Client: One glutamate, in a loop of this PepSY domain-containing protein from Thermaceae, sits among several positively charged side chains of my nanobody.

The target sequence is: MGLEQALEVAQRYLEQRPEPYKAELKYKRREGWLVWEFRLGGFEVWVDAQNGRVNYLRPRPIPPHARRPHLPFQQALSLARTLVPQVEKLELKPKEGLLIWEVRGGPQEIWLDAQSGRVLRRNP

The starting nanobody is: QVQLQESGGGLVQAGSSLRLACAATGSIDIILRMGWYRQAPGKQRGMVAIIKLLGATKYADSVKGRFTISRDNAKNTVYLQMNSLKPEDTATYYCHARIQLPVGGGPELFHYWGQGTQVTVSS

Predicted complex (target, then binder):
Amino acid sequence: MGLEQALEVAQRYLEQRPEPYKAELKYKRREGWLVWEFRLGGFEVWVDAQNGRVNYLRPRPIPPHARRPHLPFQQALSLARTLVPQVEKLELKPKEGLLIWEVRGGPQEIWLDAQSGRVLRRNP
Amino acid sequence: QVQLQESGGGLVQAGSSLRLACAATGSIDIILRMGWYRQAPGKQRGMVAIIKLLGATKYADSVKGRFTISRDNAKNTVYLQMNSLKPEDTATYYCHARIQLPVGGGPELFHYWGQGTQVTVSS
């Protein structure tokens, strides 16, 4: 199940459509689940990537950096998709005095300036 | 088990105000939605107002501007402030909630209803 499909599941479960400041495909080793982990609306939500169920919902206070001006998640996702074939992580983070969207897809890790969308770093 | 208990109904004159309360008790993880529905004799139960986990609200057109829903998360309680009451608002008012309970293998959602509280508005 892809990121946008899993995000739709999370938002339907909440009956509201907050934008996430984190989406990440993770293997939860203790539970044995492959999940999309979202942080949105003051909550952390896991959507099972295999069966599409919400496996987890708990309060997670929105961090101060996520309240700073930044490109919306959907704009950052659109940019990330021009750079990696499959977005496995998109997370708003403070790094080296900047606010970034951290992108991961396969072997690639990319930093986008969270306000302009400019590529700050690629590895490789 | 979860139980919903309504209070605050009564008989009032048109133009008056009432405040309804609904308290949820029992083994509750997260309340995703609470709200009020009403039913007059011979009619189907209809939505009046709901408030969702993240604070969004929805109202029936017939009550917009007169009714306000609010929530106290610490008390698991939802309120309906009813101003400028009309005879047409006469109904039994029911509390409804969508509540997440913990179960093995992940959370599940359940729907709960209160027993109802009568609101009667005389002309």
């Amino acid at each position: 199940m892809g990121l946008e499909q899993a995000l739709e599941v999370a938002q339907r479960y909440l009956e509201q459509r907050p934008e996430p400041y984190k989406a990440e495909l993770k293997y939860k080793r203790r539970e044995g689940w492959l999940v999309w982990e979202f942080r949105l609306g003051g909550f952390e939500v896991w959507v099972d990537a295999q069966n599409g169920r919400v496996n987890y919902l708990r309060p997670r206070p929105i961090p101060p950096h996520a309240r700073r001006p930044h490109l919306p998640f959907q704009q950052a996702l659109s940019l990330a998709r021009t750079l990696v074939p499959q977005v496995e992580k998109l997370e708003l983070k403070p790094k080296e005095g900047l606010l970034i969207w951290e992108v991961r897809g396969g072997p690639q890790e990319i930093w986008l300036d969270a306000q302009s969308g400019r590529v700050l770093r690629r590895n490789p | 088990q979860v139980q919903l208990q309504e209070s605050g109904g009564g008989l009032v004159q048109a133009g008056s105000s009432l405040r309804l309360a609904c308290a949820a008790t029992g083994s509750i993880d997260i309340i995703l939605r609470m709200g009020w529905y009403r039913q007059a004799p011979g009619k189907q139960r209809g939505m009046v107002a709901i408030i969702k986990l993240l604070g969004a609200t929805k109202y029936a057109d017939s009550v917009k501007g007169r009714f306000t829903i609010s929530r106290d998360n610490a008390k698991n309680t939802v309120y309906l402030q009813m101003n400028s009451l009309k005879p047409e608002d006469t109904a039994t008012y029911y509390c409804h909630a969508r509540i997440q309970l913990p179960v093995g293998g992940g959370p599940e959602l359940f729907h709960y209803w209160g027993q109802g509280t009568q609101v009667t508005v005389s002309s």

Consultant: That is the target's Glu15, numbering each chain sequentially rather than by an antibody scheme. Every structure and effect here comes from computational prediction, not measurement.

Client: The binder's Arg33, in CDR1, rests against Glu15 and forms a salt bridge with it. Is Arg33Thr predicted to be better, worse or equivalent?

Consultant: Worse. Threonine hydrogen-bonds to Glu15, but a short, neutral side chain probably cannot replace the charge pairing.

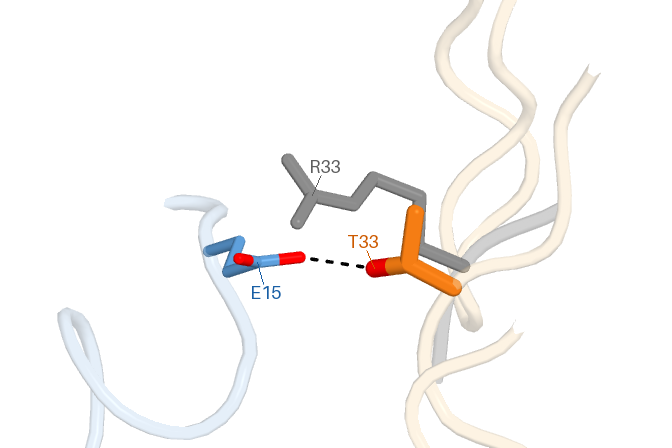
Arg33Thr beside Glu15, with the old side chain gray, the new one orange and target residues blue. In every panel, a dashed line is a polar contact in that particular model; some don't hold up in repeat predictions, and the text doesn't count them.

Client: In CDR2, Lys52 touches the target's Glu15 and Gln16 and hydrogen-bonds to the Glu15 backbone. Which way does predicted binding move with Lys52Arg?

Consultant: It stays about flat. Arginine keeps those contacts and adds a salt bridge to Glu15, perhaps redundant beside the existing ones.

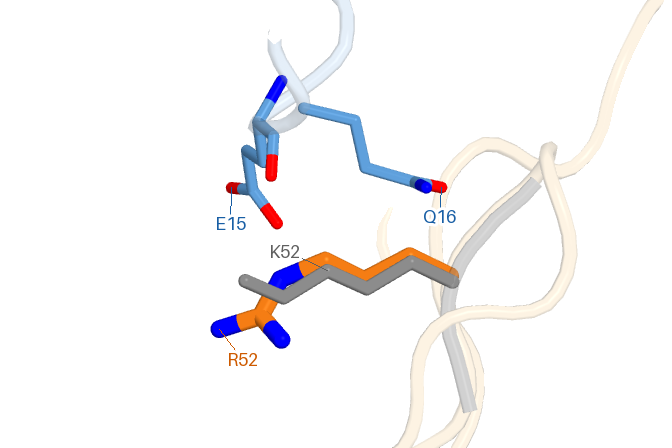
Lys52Arg with the target's Glu15 and Gln16.

Client: Suppose Arg33Ala and Ala56Ser are both present. Arg33 pairs with Glu15, and Ala56, in CDR2, lies against the target's Gln16. Is a poorer binder expected?

Consultant: Yes, far poorer, with no reliable placement on the target. Losing the charge is a plausible cause, given the threonine variant, but serine may contribute.

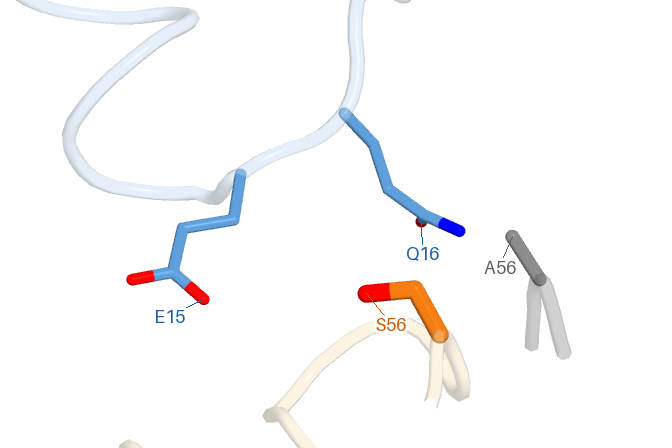
Ala56Ser near the target's Glu15 and Gln16.

Client: The binder's Gly55, in CDR2, only grazes Gln16. Does Gly55Thr improve predicted affinity?

Consultant: No, it drops. Threonine also just brushes Gln16, so contacts don't explain this. The loop may need glycine's backbone freedom.

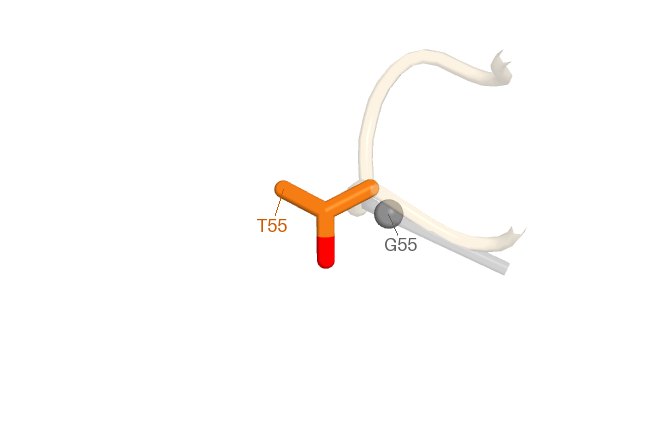
Gly55Thr, with no target residue close enough to draw.

Client: CDR2's Leu53 leans on the target's Phe43, and Ala56 on Gln16. Does Leu53Met with Ala56Ile weaken or strengthen the modelled association?

Consultant: It weakens it greatly, leaving no dependable binding geometry. Methionine may fit Phe43 less well, or isoleucine may crowd Gln16; the pair cannot be separated.

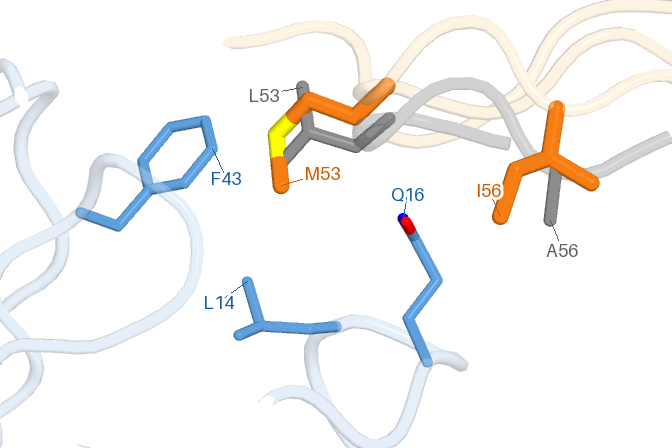
Leu53Met and Ala56Ile with the target's Leu14, Gln16 and Phe43.

Client: CDR1's Leu32 sits against Tyr13, on a target helix. True or false: Leu32Tyr costs predicted binding.

Consultant: True, and heavily. The complex no longer settles into a credible arrangement, probably because the larger ring doesn't fit where leucine does.

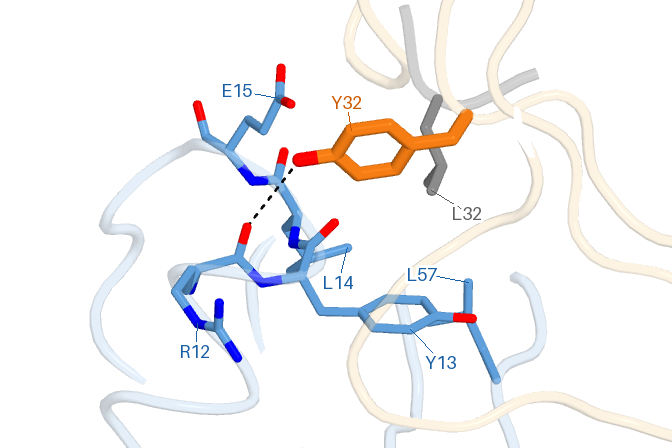
Leu32Tyr amid the target's Arg12, Tyr13, Leu14, Glu15 and Leu57.

Client: Arg98, in CDR3, also touches Glu15 and forms a salt bridge. How does Arg98Lys rate in the predictions?

Consultant: As a better binder, so it becomes the current lead. Lysine retains the salt bridge without the packing. Contacts alone don't explain the gain, though a slimmer cation may suit this crowded spot.

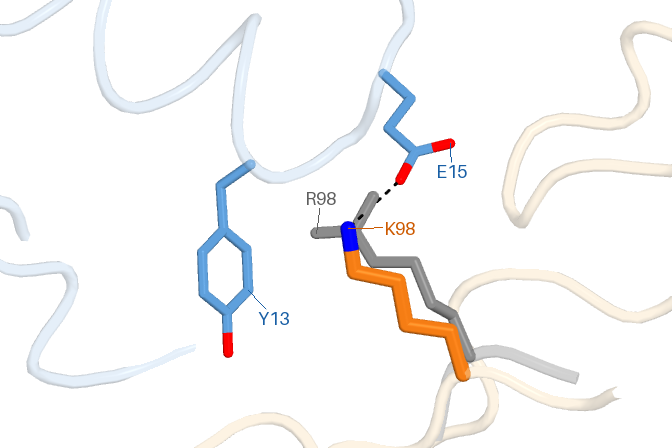
Arg98Lys with the target's Tyr13 and Glu15.

Client: CDR3's Pro107 contacts Asn55, on a target strand. Where does Pro107Leu take predicted binding?

Consultant: Upward, and it joins the current lead. Leucine spans the target's Val54, Asn55 and Tyr56, and its backbone hydrogen-bonds to the target's Arg53, which also gains a salt bridge from the binder's Glu108. Wider nonpolar contact and a backbone freed from proline's ring probably both help.

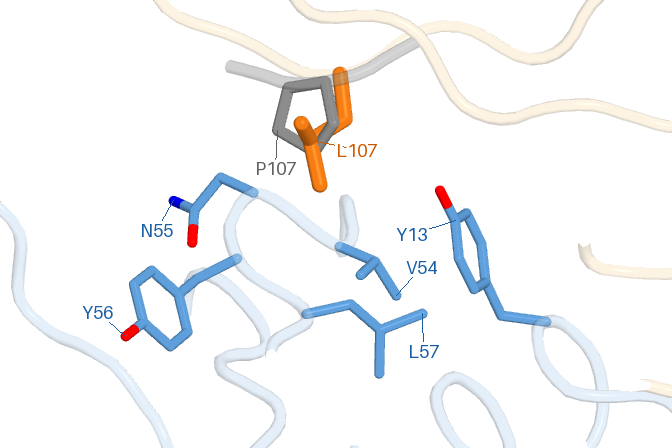
Pro107Leu with the target's Tyr13, Val54, Asn55, Tyr56 and Leu57.

Client: Also in CDR3, Gly106 has no consistent contact, while Leu109 touches Tyr13. With Gly106Leu and Leu109Val, would you expect a poorer binder?

Consultant: No, a better one is predicted, and both enter the current lead. Leu106 reaches the target's Trp33, Val109 stays against Tyr13, and the binder's Ala56 gains a backbone hydrogen bond to Gln16. Covering tryptophan plausibly helps, but neither mutation is isolated.

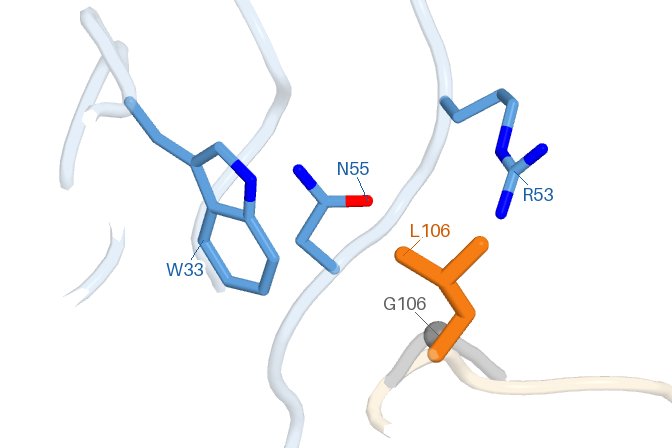
Gly106Leu with the target's Trp33, Arg53 and Asn55.

Client: CDR2's Leu54 nestles among the target's Gln16, Pro18, Gly41 and Phe43, its backbone hydrogen-bonding to Gln16. Does Leu54Asn raise computed affinity?

Consultant: No, it falls steeply. Asparagine touches and hydrogen-bonds to Gln16 alone. The binder's Ala56 also loses Gln16, and Leu106 loses Trp33. A polar amide seems ill suited to this largely nonpolar patch.

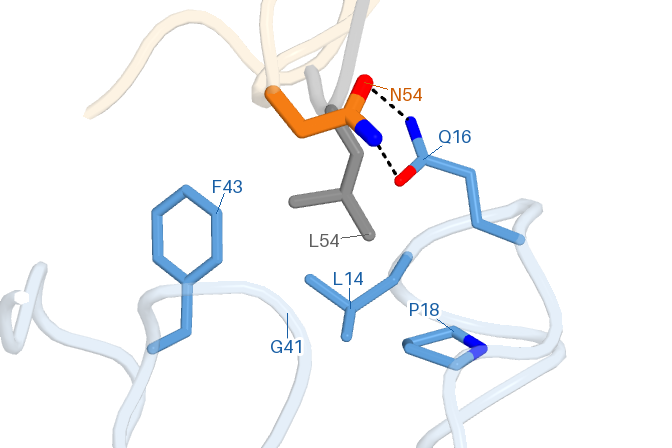
Leu54Asn with the target's Leu14, Gln16, Pro18, Gly41 and Phe43.

Client: The binder's Ala56 touches Gln16 and bonds to it through the backbone; CDR3's Gly105 skims Trp33. Is Ala56Asn with Gly105Trp predicted to weaken or strengthen association?

Consultant: To weaken it. Asparagine still touches and hydrogen-bonds to Gln16, and tryptophan hardly reaches Trp33. Meanwhile Leu106 leaves Trp33 and Leu107 leaves the target's Val54. Added bulk may displace CDR3, though either mutation could be responsible.

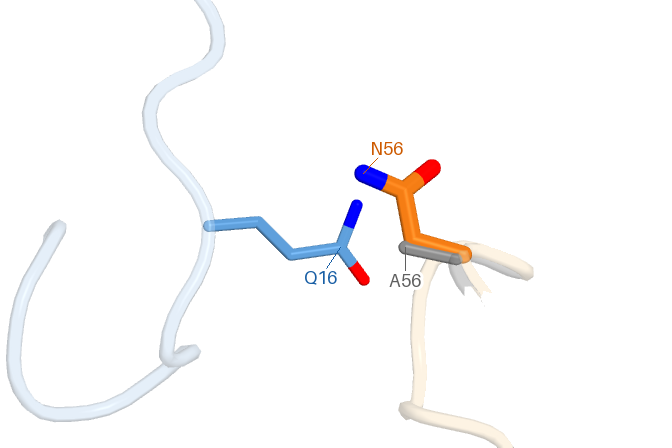
Ala56Asn beside the target's Gln16.

Client: The binder's Leu106 lies against Trp33. True or false: Leu106Phe sacrifices modelled binding.

Consultant: False; binding is retained at about the same level. Phenylalanine also covers Trp33, suggesting that either hydrophobic side chain serves. The current lead keeps leucine.

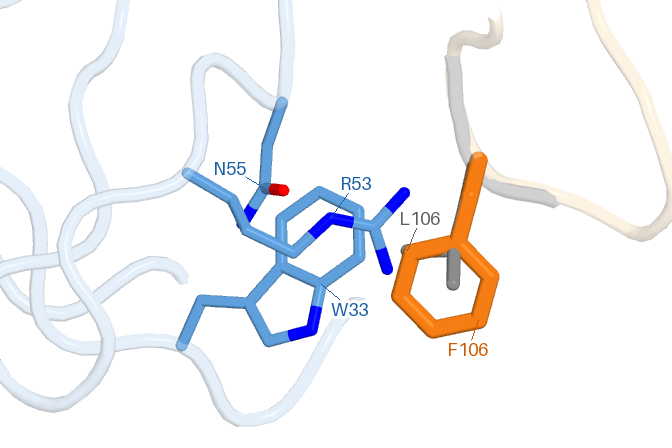
Leu106Phe with the target's Trp33, Arg53 and Asn55.

Client: The binder's Arg33 pairs with Glu15, and its Leu106 meets Trp33. Evaluate Arg33His with Leu106Pro.

Consultant: A far worse binder is predicted. Histidine touches and hydrogen-bonds to Glu15 without a salt bridge, and proline makes no lasting target contact. Both losses could matter.

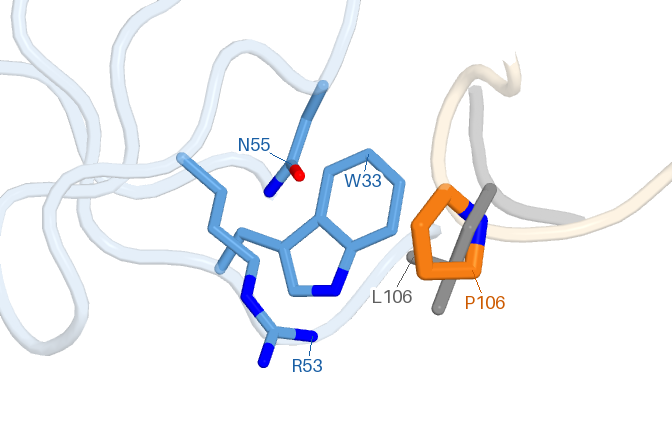
Leu106Pro with the target's Trp33, Arg53 and Asn55.

Client: The binder's Leu32 touches Tyr13, while CDR3's Gln100 hydrogen-bonds to Tyr13 and contacts the target's Leu57. Which way does predicted binding go with Leu32Tyr and Gln100Phe?

Consultant: Sharply downward, with no trustworthy docked structure. Leu32Tyr alone does the same to the starting design, so this says little about phenylalanine.

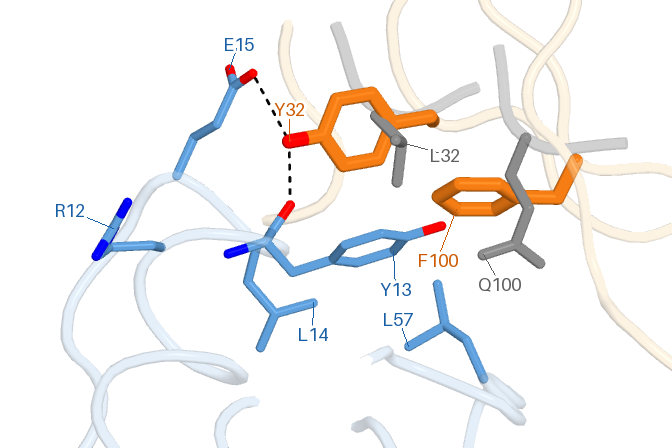
Leu32Tyr and Gln100Phe with the target's Arg12, Tyr13, Leu14, Glu15 and Leu57.

Client: In the current lead, CDR1's Asp29 forms a salt bridge with the target's Arg58, and Lys52 holds Glu15 and Gln16. Suppose we have Asp29Tyr and Lys52Arg. Is predicted binding poorer?

Consultant: Yes, much poorer. Tyrosine trades the salt bridge for a hydrogen bond to the target's Leu57 backbone, while Arg52 again adds a bridge to Glu15. Gln100 gains packing against Tyr13, but Leu107 loses the target's Val54. Since Lys52Arg alone is neutral in the starting design, Asp29Tyr is the likelier cause.

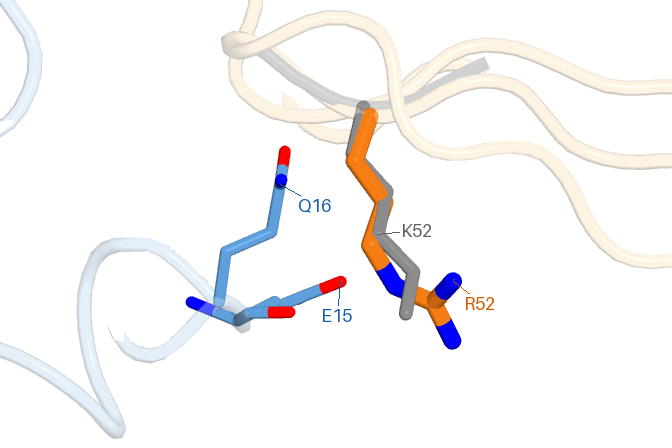
Lys52Arg alongside the target's Glu15 and Gln16.

Client: CDR3's Gly104 makes no persistent target contact. Does Gly104Arg improve predicted affinity?

Consultant: No, it holds about steady, and the current lead stands. Arginine finds no stable partner either, so it probably faces solvent.

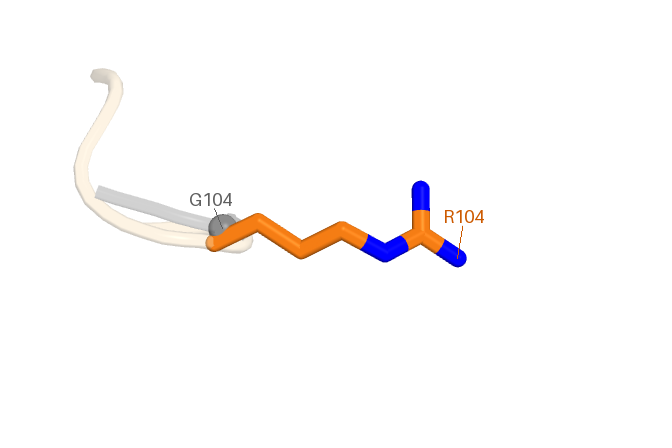
Gly104Arg, with no target residue near enough to show.

Client: Which design is best overall?

Consultant: The one carrying Arg98Lys, Gly106Leu, Pro107Leu and Leu109Val. It is predicted to bind far better than the start, with a confidently modelled interface.

Its sequence is: QVQLQESGGGLVQAGSSLRLACAATGSIDIILRMGWYRQAPGKQRGMVAIIKLLGATKYADSVKGRFTISRDNAKNTVYLQMNSLKPEDTATYYCHAKIQLPVGGLLEVFHYWGQGTQVTVSS

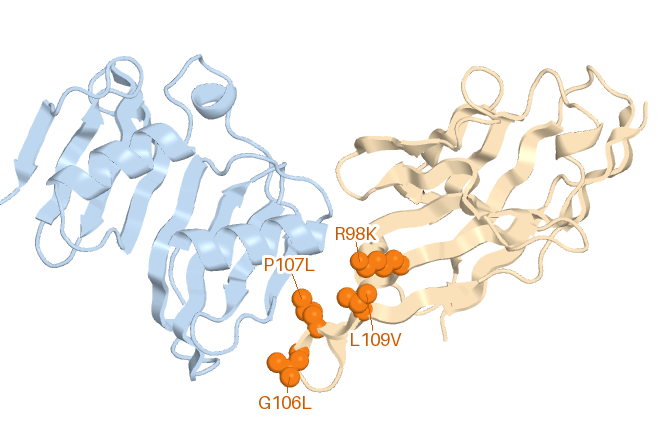
The final complex, with the target pale blue, the binder pale orange and side chains differing from the start as orange spheres.

Client: What does this target want from a binder?

Consultant: The predictions favor positive charge around the target's Glu15: arginine at binder position 33, lysine at 98, and either at 52. They also appear to favor the binder's Asp29 opposite Arg58.

Elsewhere they favor well-fitted nonpolar side chains: binder Leu32 against Tyr13, Leu54 by Pro18 and Phe43, Leu107 along target residues 54 to 56, and leucine or phenylalanine at 106 against Trp33. The binder's Ile30, Leu53, Ala56, Gln100 and Val109 complete the interface, though no variant tests them singly.

In the binder, avoid removing the charge at 33, or placing tyrosine at 32, asparagine at 54 or threonine at 55. Treat replacements of Ala56 cautiously, since each fares worse, although always alongside another mutation.